How does an antibody hold a surface where exposed hydrocarbon, bare backbone and charged side chains lie close together? Nonpolar groups favor burial, but burying a polar group costs water contacts that a partner must replace. That is the problem at our site on the J517_1871 family lipoprotein from Alcaligenes faecalis. Every structure and binding effect here is a computed prediction, never a measurement.

Here is the target: MRIFGALVVTAALSGCASPLDDMLNNRYAEVVPVAPSADIVGTWTGTAGPYLMTIQINADGRGVSCWSFLEKNALGSTKYSNGRLYFQDGASYELKRSGDKLLGDSGYTGAKVVVFVPDGNLIEASPYCKNNMS

And here is the starting antibody Fv: VH: EVQLVQSGGDLVQPGGSLRLSCAVSGFTVSSYAMTWVRQAPGRGLEWVSLIIPGDITNYADSVKGRFTISRDNSKNTLYLQMNSLRVEDTAVYYCARNLFNFFYRGAFAYWGQGTLVTVSS VL: DIQMTQSPSALSASVGDRVTITCQASQDVDDLLNWYQQKPGKAPKLLIYDADTLHTGVPSRFSGGGSGTDFTFTISSLQPEDIATYYCHQITRRSITFGQGTKVELK

Modelled complex:
Amino acid sequence: MRIFGALVVTAALSGCASPLDDMLNNRYAEVVPVAPSADIVGTWTGTAGPYLMTIQINADGRGVSCWSFLEKNALGSTKYSNGRLYFQDGASYELKRSGDKLLGDSGYTGAKVVVFVPDGNLIEASPYCKNNMS
Amino acid sequence: EVQLVQSGGDLVQPGGSLRLSCAVSGFTVSSYAMTWVRQAPGRGLEWVSLIIPGDITNYADSVKGRFTISRDNSKNTLYLQMNSLRVEDTAVYYCARNLFNFFYRGAFAYWGQGTLVTVSS
Amino acid sequence: DIQMTQSPSALSASVGDRVTITCQASQDVDDLLNWYQQKPGKAPKLLIYDADTLHTGVPSRFSGGGSGTDFTFTISSLQPEDIATYYCHQITRRSITFGQGTKVELK
């Protein structure tokens, strides 16, 4: 049973996860989307460091992300699988509902948990993301 | 050990050009958000420019169109190209690195020693 | 741009005094607020980020608080080595700005 040794190593490494490792070993293409629970589905906006981020999580586990900072913006795709939302750059958040909010935790040293609010009408989204996610 | 060593400060005339350098060690310049911050004599700190992983650049309105932030990964060096210099650009210029990778937090924990740029006739 | 207004512009205090500096943002910056210390002829030094998080190696007499638009920075017991100018600083998706600074001098 060699899977147990890999699981132990993976658990130890997840406590020391780094964004550089995730970018270099980007596994986004290999993620198979899985339908999330209904309370995760929807459009959510939150502050991720200096960035304003809006995510759409669809019932099939696929989705969209949009980032805004100053005059710069970016759209990307997302995949949900097994409690995590994966981004095209190899980053991911563990997602957890907390009251009316959705918490996104990258687990990276020094990163803050992102607090997403429901944003179905794209009121909290940046102007760019509002115009390009609808 | 993280180090940022600055060079390129000088006395220049209005309308002139100057390139500031910030040679870094202890990290890869492309892996962190890097910024330029200036301080005019007797004045406070003013943000000038930012470069984020993926070579995304941003500028303060006061320097937009005149200054260019860039980096050379092979030399592990950050640059500020300053064109069409004005008297009000006179300042000590600092380079700085973000605290963590990838700009999760907009906090600059590692600073160069500063270099003086004087713009005078 | 988001204007950051510090108060006071300068203060004099004795060793051991409690020192409080405020910073007010013209728009909501959440907790994306930093505090820097700068001594004459030196680069700024990060003390506090995310409004209240002490940077590694910073003495516990320094603290920060607040969110949204109103922030405080406190030195619980001023030491001679704390004589410096202190700056608040914000980075949000809207702008990147410093406060005007607060000069702390010995009385």
């Amino acid at each position: 049973m060699r899977i147990f040794g890999a699981l132990v190593v993976t658990a130890a490494l997840s406590g020391c996860a780094s964004p550089l490792d995730d970018m270099l070993n980007n596994r986004y293409a290999e993620v198979v989307p899985v339908a999330p629970s209904a309370d995760i589905v929807g459009t959510w906006t939150g502050t991720a460091g200096p960035y304003l981020m809006t995510i759409q999580i669809n019932a099939d586990g696929r989705g969209v992300s949009c980032w805004s900072f100053l005059e710069k913006n970016a759209l990307g795709s997302t995949k949900y699988s097994n409690g995590r939302l994966y981004f095209q750059d190899g980053a991911s958040y563990e997602l957890k509902r907390s009251g009316d909010k959705l918490l996104g935790d990258s687990g990276y040293t020094g990163a803050k948990v992102v607090v997403f609010v429901p944003d179905g009408n794209l009121i909290e989204a940046s102007p760019y993301c509002k115009n390009n996610m609808s | 050990e993280v180090q940022l060593v600055q060079s390129g400060g000088d006395l220049v005339q209005p309308g002139g050009s100057l390139r500031l350098s910030c040679a870094v060690s202890g990290f890869t310049v492309s892996s962190y958000a890097m910024t330029w911050v200036r301080q005019a004599p007797g004045r406070g700190l003013e943000w000038v420019s930012l470069i984020i992983p993926g070579d995304i650049t941003n500028y303060a309105d006061s320097v937009k169109g005149r200054f260019t932030i860039s980096r050379d990964n092979s030399k592990n060096t950050l640059y500020l190209q300053m064109n069409s210099l004005r008297v009000e650009d006179t300042a000590v210029y600092y380079c700085a690195r973000n605290l963590f990778n990838f700009f999760y937090r907009g906090a600059f924990a590692y600073w160069g020693q500063g270099t003086l740029v004087t713009v005078s006739s | 741009d988001i204007q950051m207004t510090q108060s006071p512009s300068a203060l004099s205090a004795s060793v051991g005094d409690r020192v409080t500096i405020t910073c007010q943002a013209s728009q909501d910056v959440d907790d994306l607020l930093n505090w820097y210390q700068q001594k004459p002829g030196k680069a700024p030094k990060l003390l506090i980020y995310d409004a209240d998080t002490l940077h590694t190696g910073v003495p516990s007499r320094f603290s920060g608080g607040g969110s949204g638009t109103d922030f405080t920075f406190t030195i619980s017991s001023l030491q001679p080595e704390d004589i410096a100018t202190y700056y608040c600083h914000q980075i949000t998706r809207r702008s990147i700005t410093f406060g005007q600074g607060t000069k702390v001098e010995l009385k």

Numbering is sequential along each chain. HC and LC mark the antibody's heavy and light chains, and residues without either label belong to the target. Each candidate is built on the working design, the best so far, and compared with it.

## Candidate 1: proline in CDR-H3

We begin with HC S30N/R105P. HC S30, in CDR-H1, has no lasting contact, while HC R105 hydrogen-bonds to the G110 backbone and lies against K112. The candidate comes out far ahead in the prediction and becomes the working design.

The pose shifts. HC N30 only grazes L20, but HC P105 settles on P50 and F69, which HC F103 leaves as it gains a backbone hydrogen bond to Y51. HC F102 moves from P19 toward G110 and A111. Proline's compact ring probably suits this nonpolar patch, although the swaps are not tested separately.

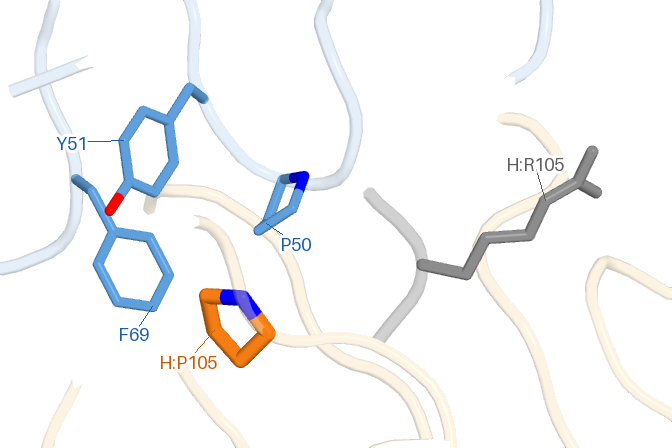
HC R105P near P50, Y51 and F69, with the old binder laid onto the new pose, the old side chain gray, the new one orange and target residues blue. Only one of the repeated predictions is pictured each time, with dashes for its possible hydrogen bonds; the text goes by what most predictions agree on, which may be fewer bonds.

## Candidate 2: histidine and methionine

Next is HC P105H/LC R94M, replacing that proline on P50 and F69 and a CDR-L3 arginine that skims L70. In the prediction, this falls far behind.

HC H105 returns to G110 and K112, as arginine did, and HC F103 goes back to P50 and F69. LC M94 still only skims L70. The reversal suggests that proline organizes the loop, though the methionine may share the blame.

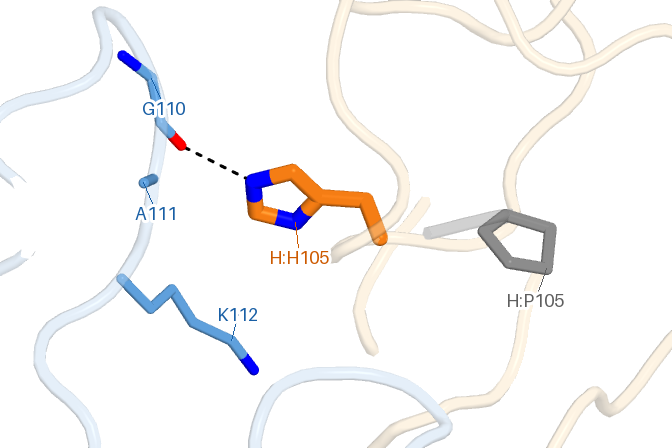
HC P105H beside G110, A111 and K112, with the old binder laid onto the new pose.

## Candidate 3: two smaller side chains

Now take HC L50A/LC R93N. HC L50, in CDR-H2, touches F69. LC R93 rests on L52 and makes backbone-to-backbone hydrogen bonds with P50 and L70. The pair comes out behind in the prediction.

LC N93 keeps those contacts, but HC A50 no longer reaches F69, and HC P105 slips off P50. Looser packing there is a plausible cause.

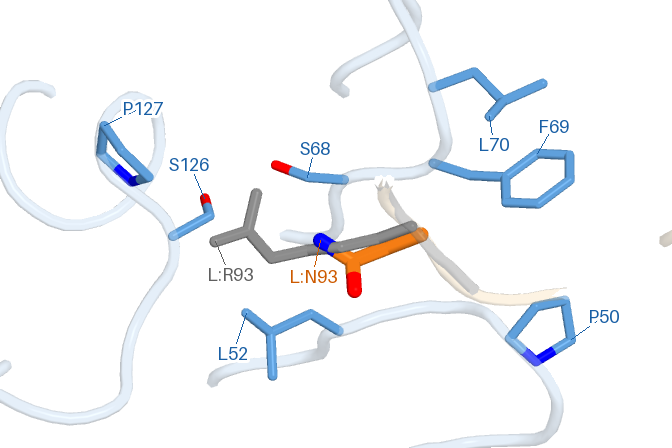
LC R93N among P50, L52, S68, F69 and L70.

## Candidate 4: the aspartates of CDR-L1

In LC D30I/D31E, the first aspartate brushes T47 and the second forms a salt bridge with K112. The prediction puts the candidate about level, so the working design stays.

LC I30 packs against T47, while LC E31 loses the bridge despite keeping the charge. LC D50 now lies against K112, so gains and losses may cancel.

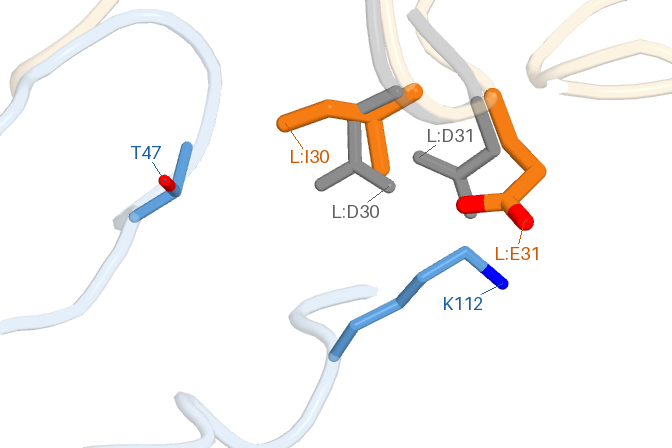
LC D30I/D31E with T47 and K112.

## Candidate 5: threonines to isoleucines

HC T57I/LC T92I changes a residue whose backbone hydrogen-bonds to K72 and another in faint contact with P50, F69 and L70. This one lands far behind in the prediction.

The K72 bond survives, LC I92 only brushes T47, P50 and F69, and LC R93 even gains a hydrogen bond to T47. The contacts do not explain the drop.

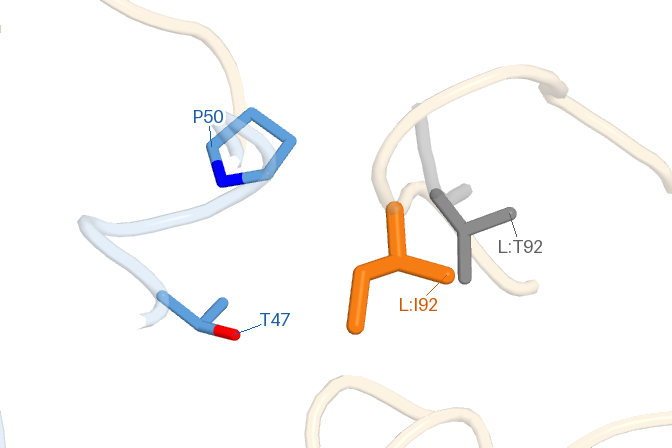
LC T92I near T47 and P50.

## Candidate 6: glycine and lysine

HC T57G/LC R93K alters two backbone anchors, one bonded to K72, the other bonded to P50 and L70 with its side chain on L52. The predicted result is far behind the working design.

The modelled pose is too uncertain to read contacts from. Glycine may loosen CDR-H2, but we cannot separate its effect from the lysine's.

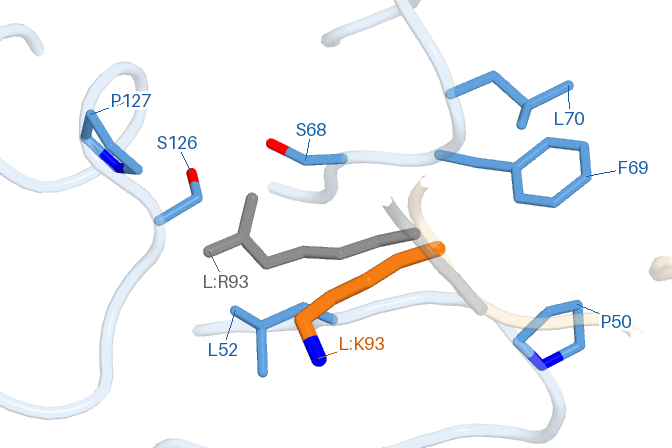
LC R93K with P50, L52, S68, F69 and L70.

## Candidate 7: methionine and asparagine in CDR-H3

Consider HC F103M/Y104N. The phenylalanine sits on the helix residues P19 and M23, with its backbone bonded to Y51, and the tyrosine covers A48 through Y51. The candidate comes out behind in the prediction.

Both replacements merely graze the target. A flexible chain and a short amide apparently fail to cover what the rings did.

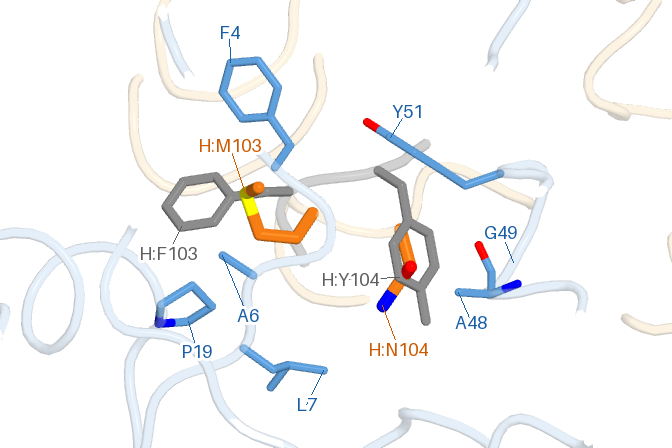
HC F103M/Y104N near P19, A48, G49 and Y51.

## Candidate 8: two light-chain acids

With LC D30G/D50E, we change the aspartate brushing T47 and a CDR-L2 aspartate salt-bridged to K112. It comes out neither ahead nor behind in the prediction and is not kept.

LC G30 has no steady contact, while LC E50 keeps the bridge and packs against the lysine. Either acid seems to serve here, and LC position 30 appears to matter little.

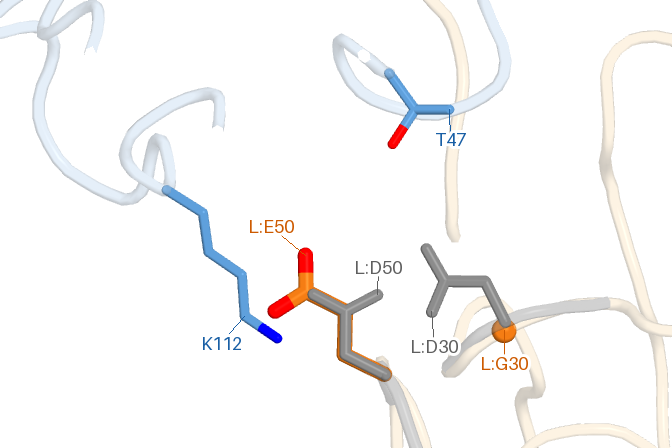
LC D30G/D50E with T47 and K112.

## Candidate 9: tryptophan and glutamate in CDR-H3

HC F103W/Y104E revisits the rings on P19 and M23 and on A48 through Y51. The prediction has it roughly even, and we keep the working design.

HC W103 spreads across P19, A91, the target's Y93 and Y108. HC E104 lies on A48, G49 and A111 and hydrogen-bonds to the K112 backbone. Unlike methionine and asparagine, this pair stays in close contact, which probably offsets what is lost.

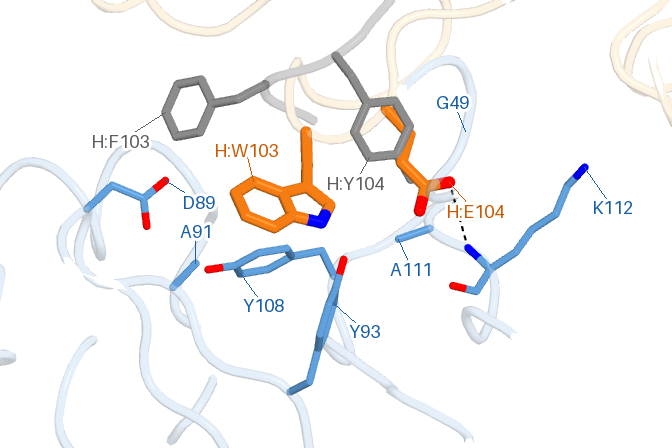
HC F103W/Y104E among G49, A91, Y108, A111 and K112.

## Candidate 10: aspartate and isoleucine

In HC S31D/L50I, the serine lightly touches L20 and the leucine meets F69. Here the prediction leaves the candidate far behind.

HC D31 presses against L20, and HC I50 loses F69. A carboxylate against hydrocarbon may give up water for nothing in return, though the isoleucine could also contribute.

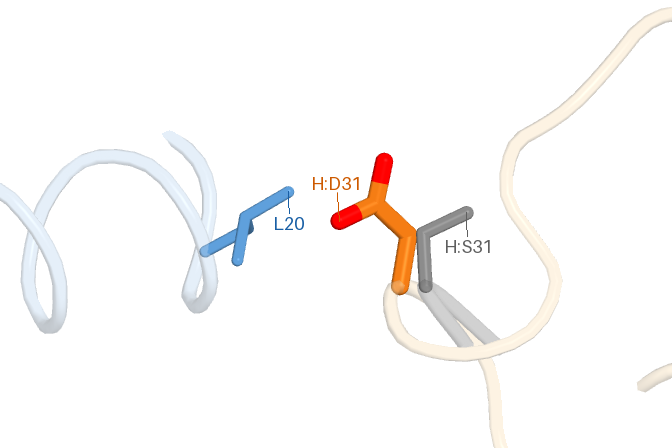
HC S31D beside L20.

## Candidate 11: serine and tyrosine

Next comes HC I52S/LC R93Y. The isoleucine scarcely reaches Y51, and the arginine rests on L52 with its backbone bonded to P50 and L70. This pair comes out ahead in the prediction, and both swaps enter the working design.

LC Y93 keeps the bonds and covers S68 as well as L52. LC I96 gains packing on L70, though HC F103 loses its bond to Y51. Since HC S52 remains marginal, the ring is the likelier contributor, but that is an inference.

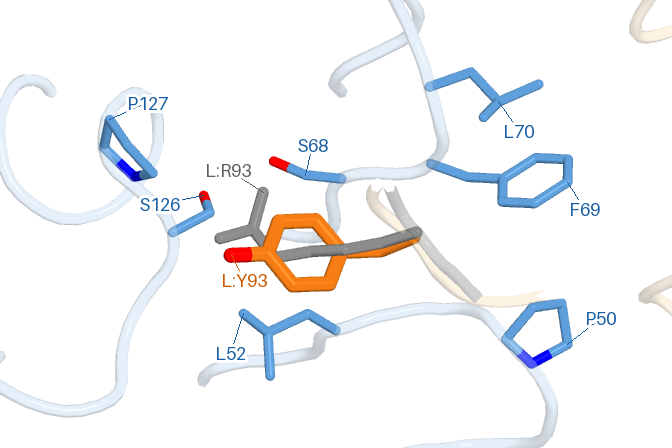
LC R93Y among P50, L52, S68, F69 and L70.

## Candidate 12: glycine and leucine

Now we try HC F103G/LC I96L. The phenylalanine currently contacts P19, M23, A91 and Y108, and the isoleucine, in CDR-L3, contacts L70. The candidate finishes far behind in the prediction.

No reliable pose emerges. Removing a ring that spans so much surface seems the larger disturbance, although the leucine is not tested alone.

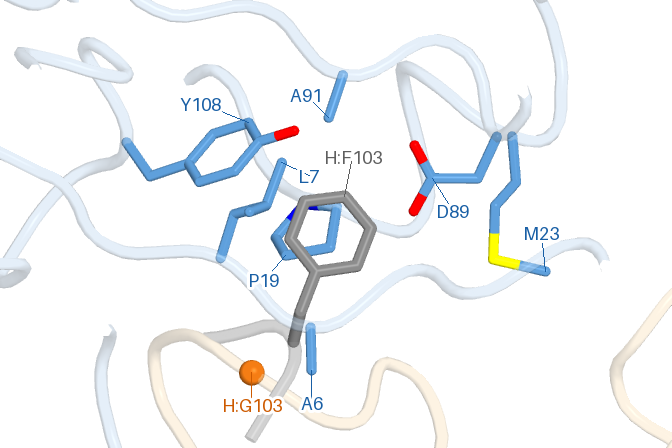
HC F103G with P19, M23, D89, A91 and Y108.

## Candidate 13: around L70

LC R94I/I96Y replaces the arginine skimming L70 and the isoleucine packed against it. Compared with the working design, it comes out far behind in the prediction.

Both new residues make only slight contact with L70, and HC F103 loses A91. Tyrosine may be the wrong shape for this spot. Both candidates that remove LC R94 also fare poorly, but its contacts do not say why.

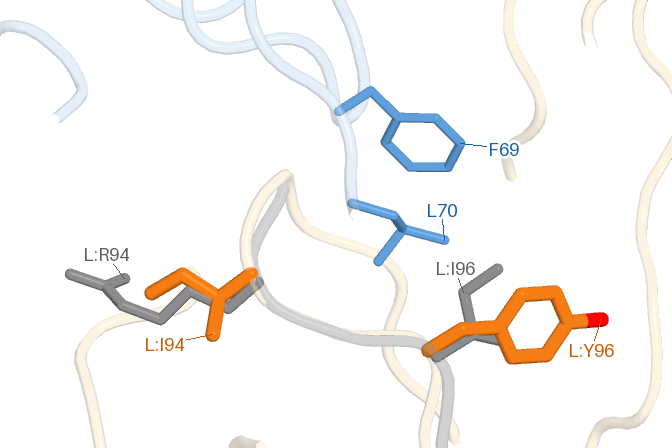
LC R94I/I96Y near F69 and L70.

## Candidate 14: two glycines

HC N30G/LC Y93G removes an asparagine grazing L20 and the ring over L52 and S68. The prediction places it far behind.

HC G30 still grazes L20. LC G93 keeps the backbone bonds to P50 and L70 but loses all its packing. Those bonds alone appear insufficient, and glycine's flexibility may add a cost.

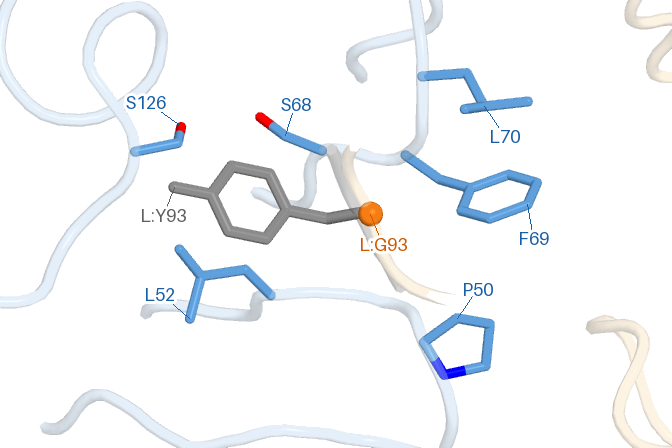
LC Y93G among P50, L52, S68, F69 and L70.

## Candidate 15: leucine and phenylalanine

In HC P53L/LC Y93F, the CDR-H2 proline hardly reaches M23, while the tyrosine covers L52 and S68 and bonds through its backbone to P50 and L70. The candidate moves ahead in the prediction and becomes the working design.

LC F93 keeps the same contacts without the hydroxyl. HC L53 now packs across P19, L20 and M23, and covering that greasy helix face probably helps. HC P105 gains Y51 and LC I96 gains F69. HC L50 loses F69, so that contact is not indispensable.

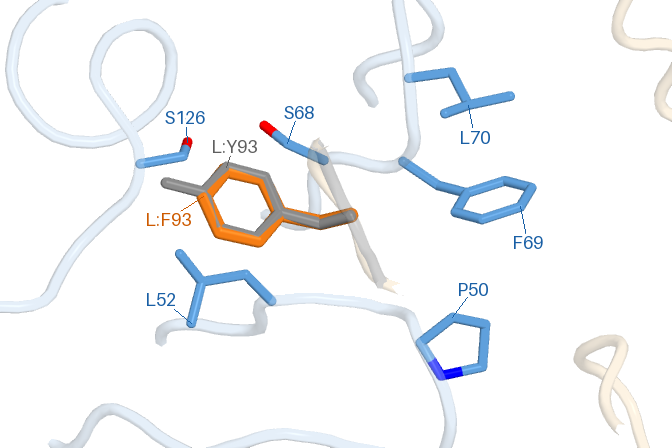
LC Y93F among P50, L52, S68, F69 and L70.

## Candidate 16: two positions in CDR-H2

HC L53P/N58F changes the leucine on P19, L20 and M23 and an asparagine lying against F69 and L70. It comes out behind in the prediction.

HC F58 adds contact with K72, but the restored proline only grazes M23, and CDR-H3 loses contacts with P19, D89 and Y51. This supports a role for the leucine, although the phenylalanine could carry its own penalty.

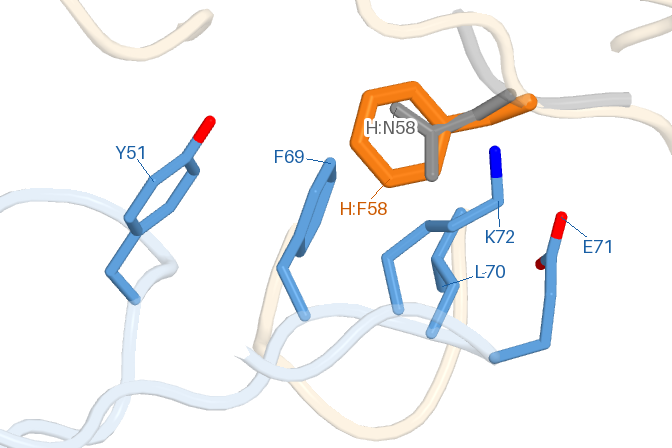
HC N58F near Y51, F69, L70, E71 and K72.

## What this target wants

The best design is candidate 15, which comes out far ahead of the start in the prediction, with a confidently modelled interface. It carries HC S30N/I52S/P53L/R105P and LC R93F.

Here is its sequence: VH: EVQLVQSGGDLVQPGGSLRLSCAVSGFTVNSYAMTWVRQAPGRGLEWVSLISLGDITNYADSVKGRFTISRDNSKNTLYLQMNSLRVEDTAVYYCARNLFNFFYPGAFAYWGQGTLVTVSS VL: DIQMTQSPSALSASVGDRVTITCQASQDVDDLLNWYQQKPGKAPKLLIYDADTLHTGVPSRFSGGGSGTDFTFTISSLQPEDIATYYCHQITFRSITFGQGTKVELK

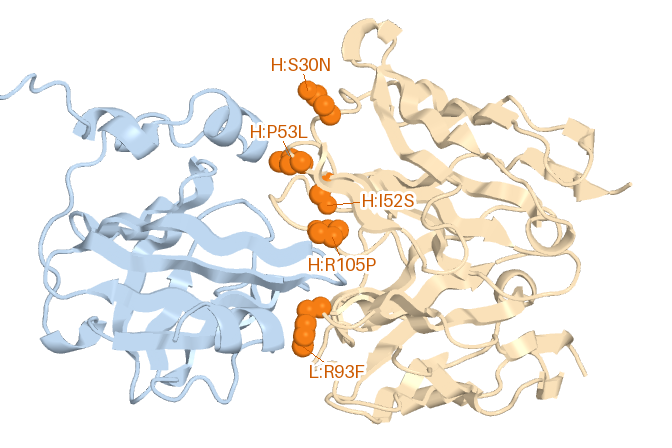
The whole final complex, with the target pale blue, the binder pale orange and side chains that differ from the start as orange spheres.

The predictions favor close nonpolar packing around P50, Y51 and F69, with proline at HC 105 and isoleucine at LC 91 and 96. They favor an aromatic ring at LC 93, covering L52 and S68 while its backbone bonds to P50 and L70. On the helix bearing P19, L20 and M23, they favor leucine at HC 53 and a large ring at HC 103. HC F102 covers Y108 through A111, and HC Y104 covers A48 through Y51, although glutamate is tolerated there alongside HC W103.

Charges pair up around this packing: LC D31 and D50 with K112, and HC K64 with E71. The backbone of HC T57 holds K72, and LC 30 seems permissive.

The predictions argue against glycine at HC 103 or LC 93, histidine at HC 105, tyrosine at LC 96, an acid pressed against L20, and disturbing HC T57 or LC R94. Because every swap comes with a partner, these are inferred preferences, and whether any of these designs really binds remains unknown.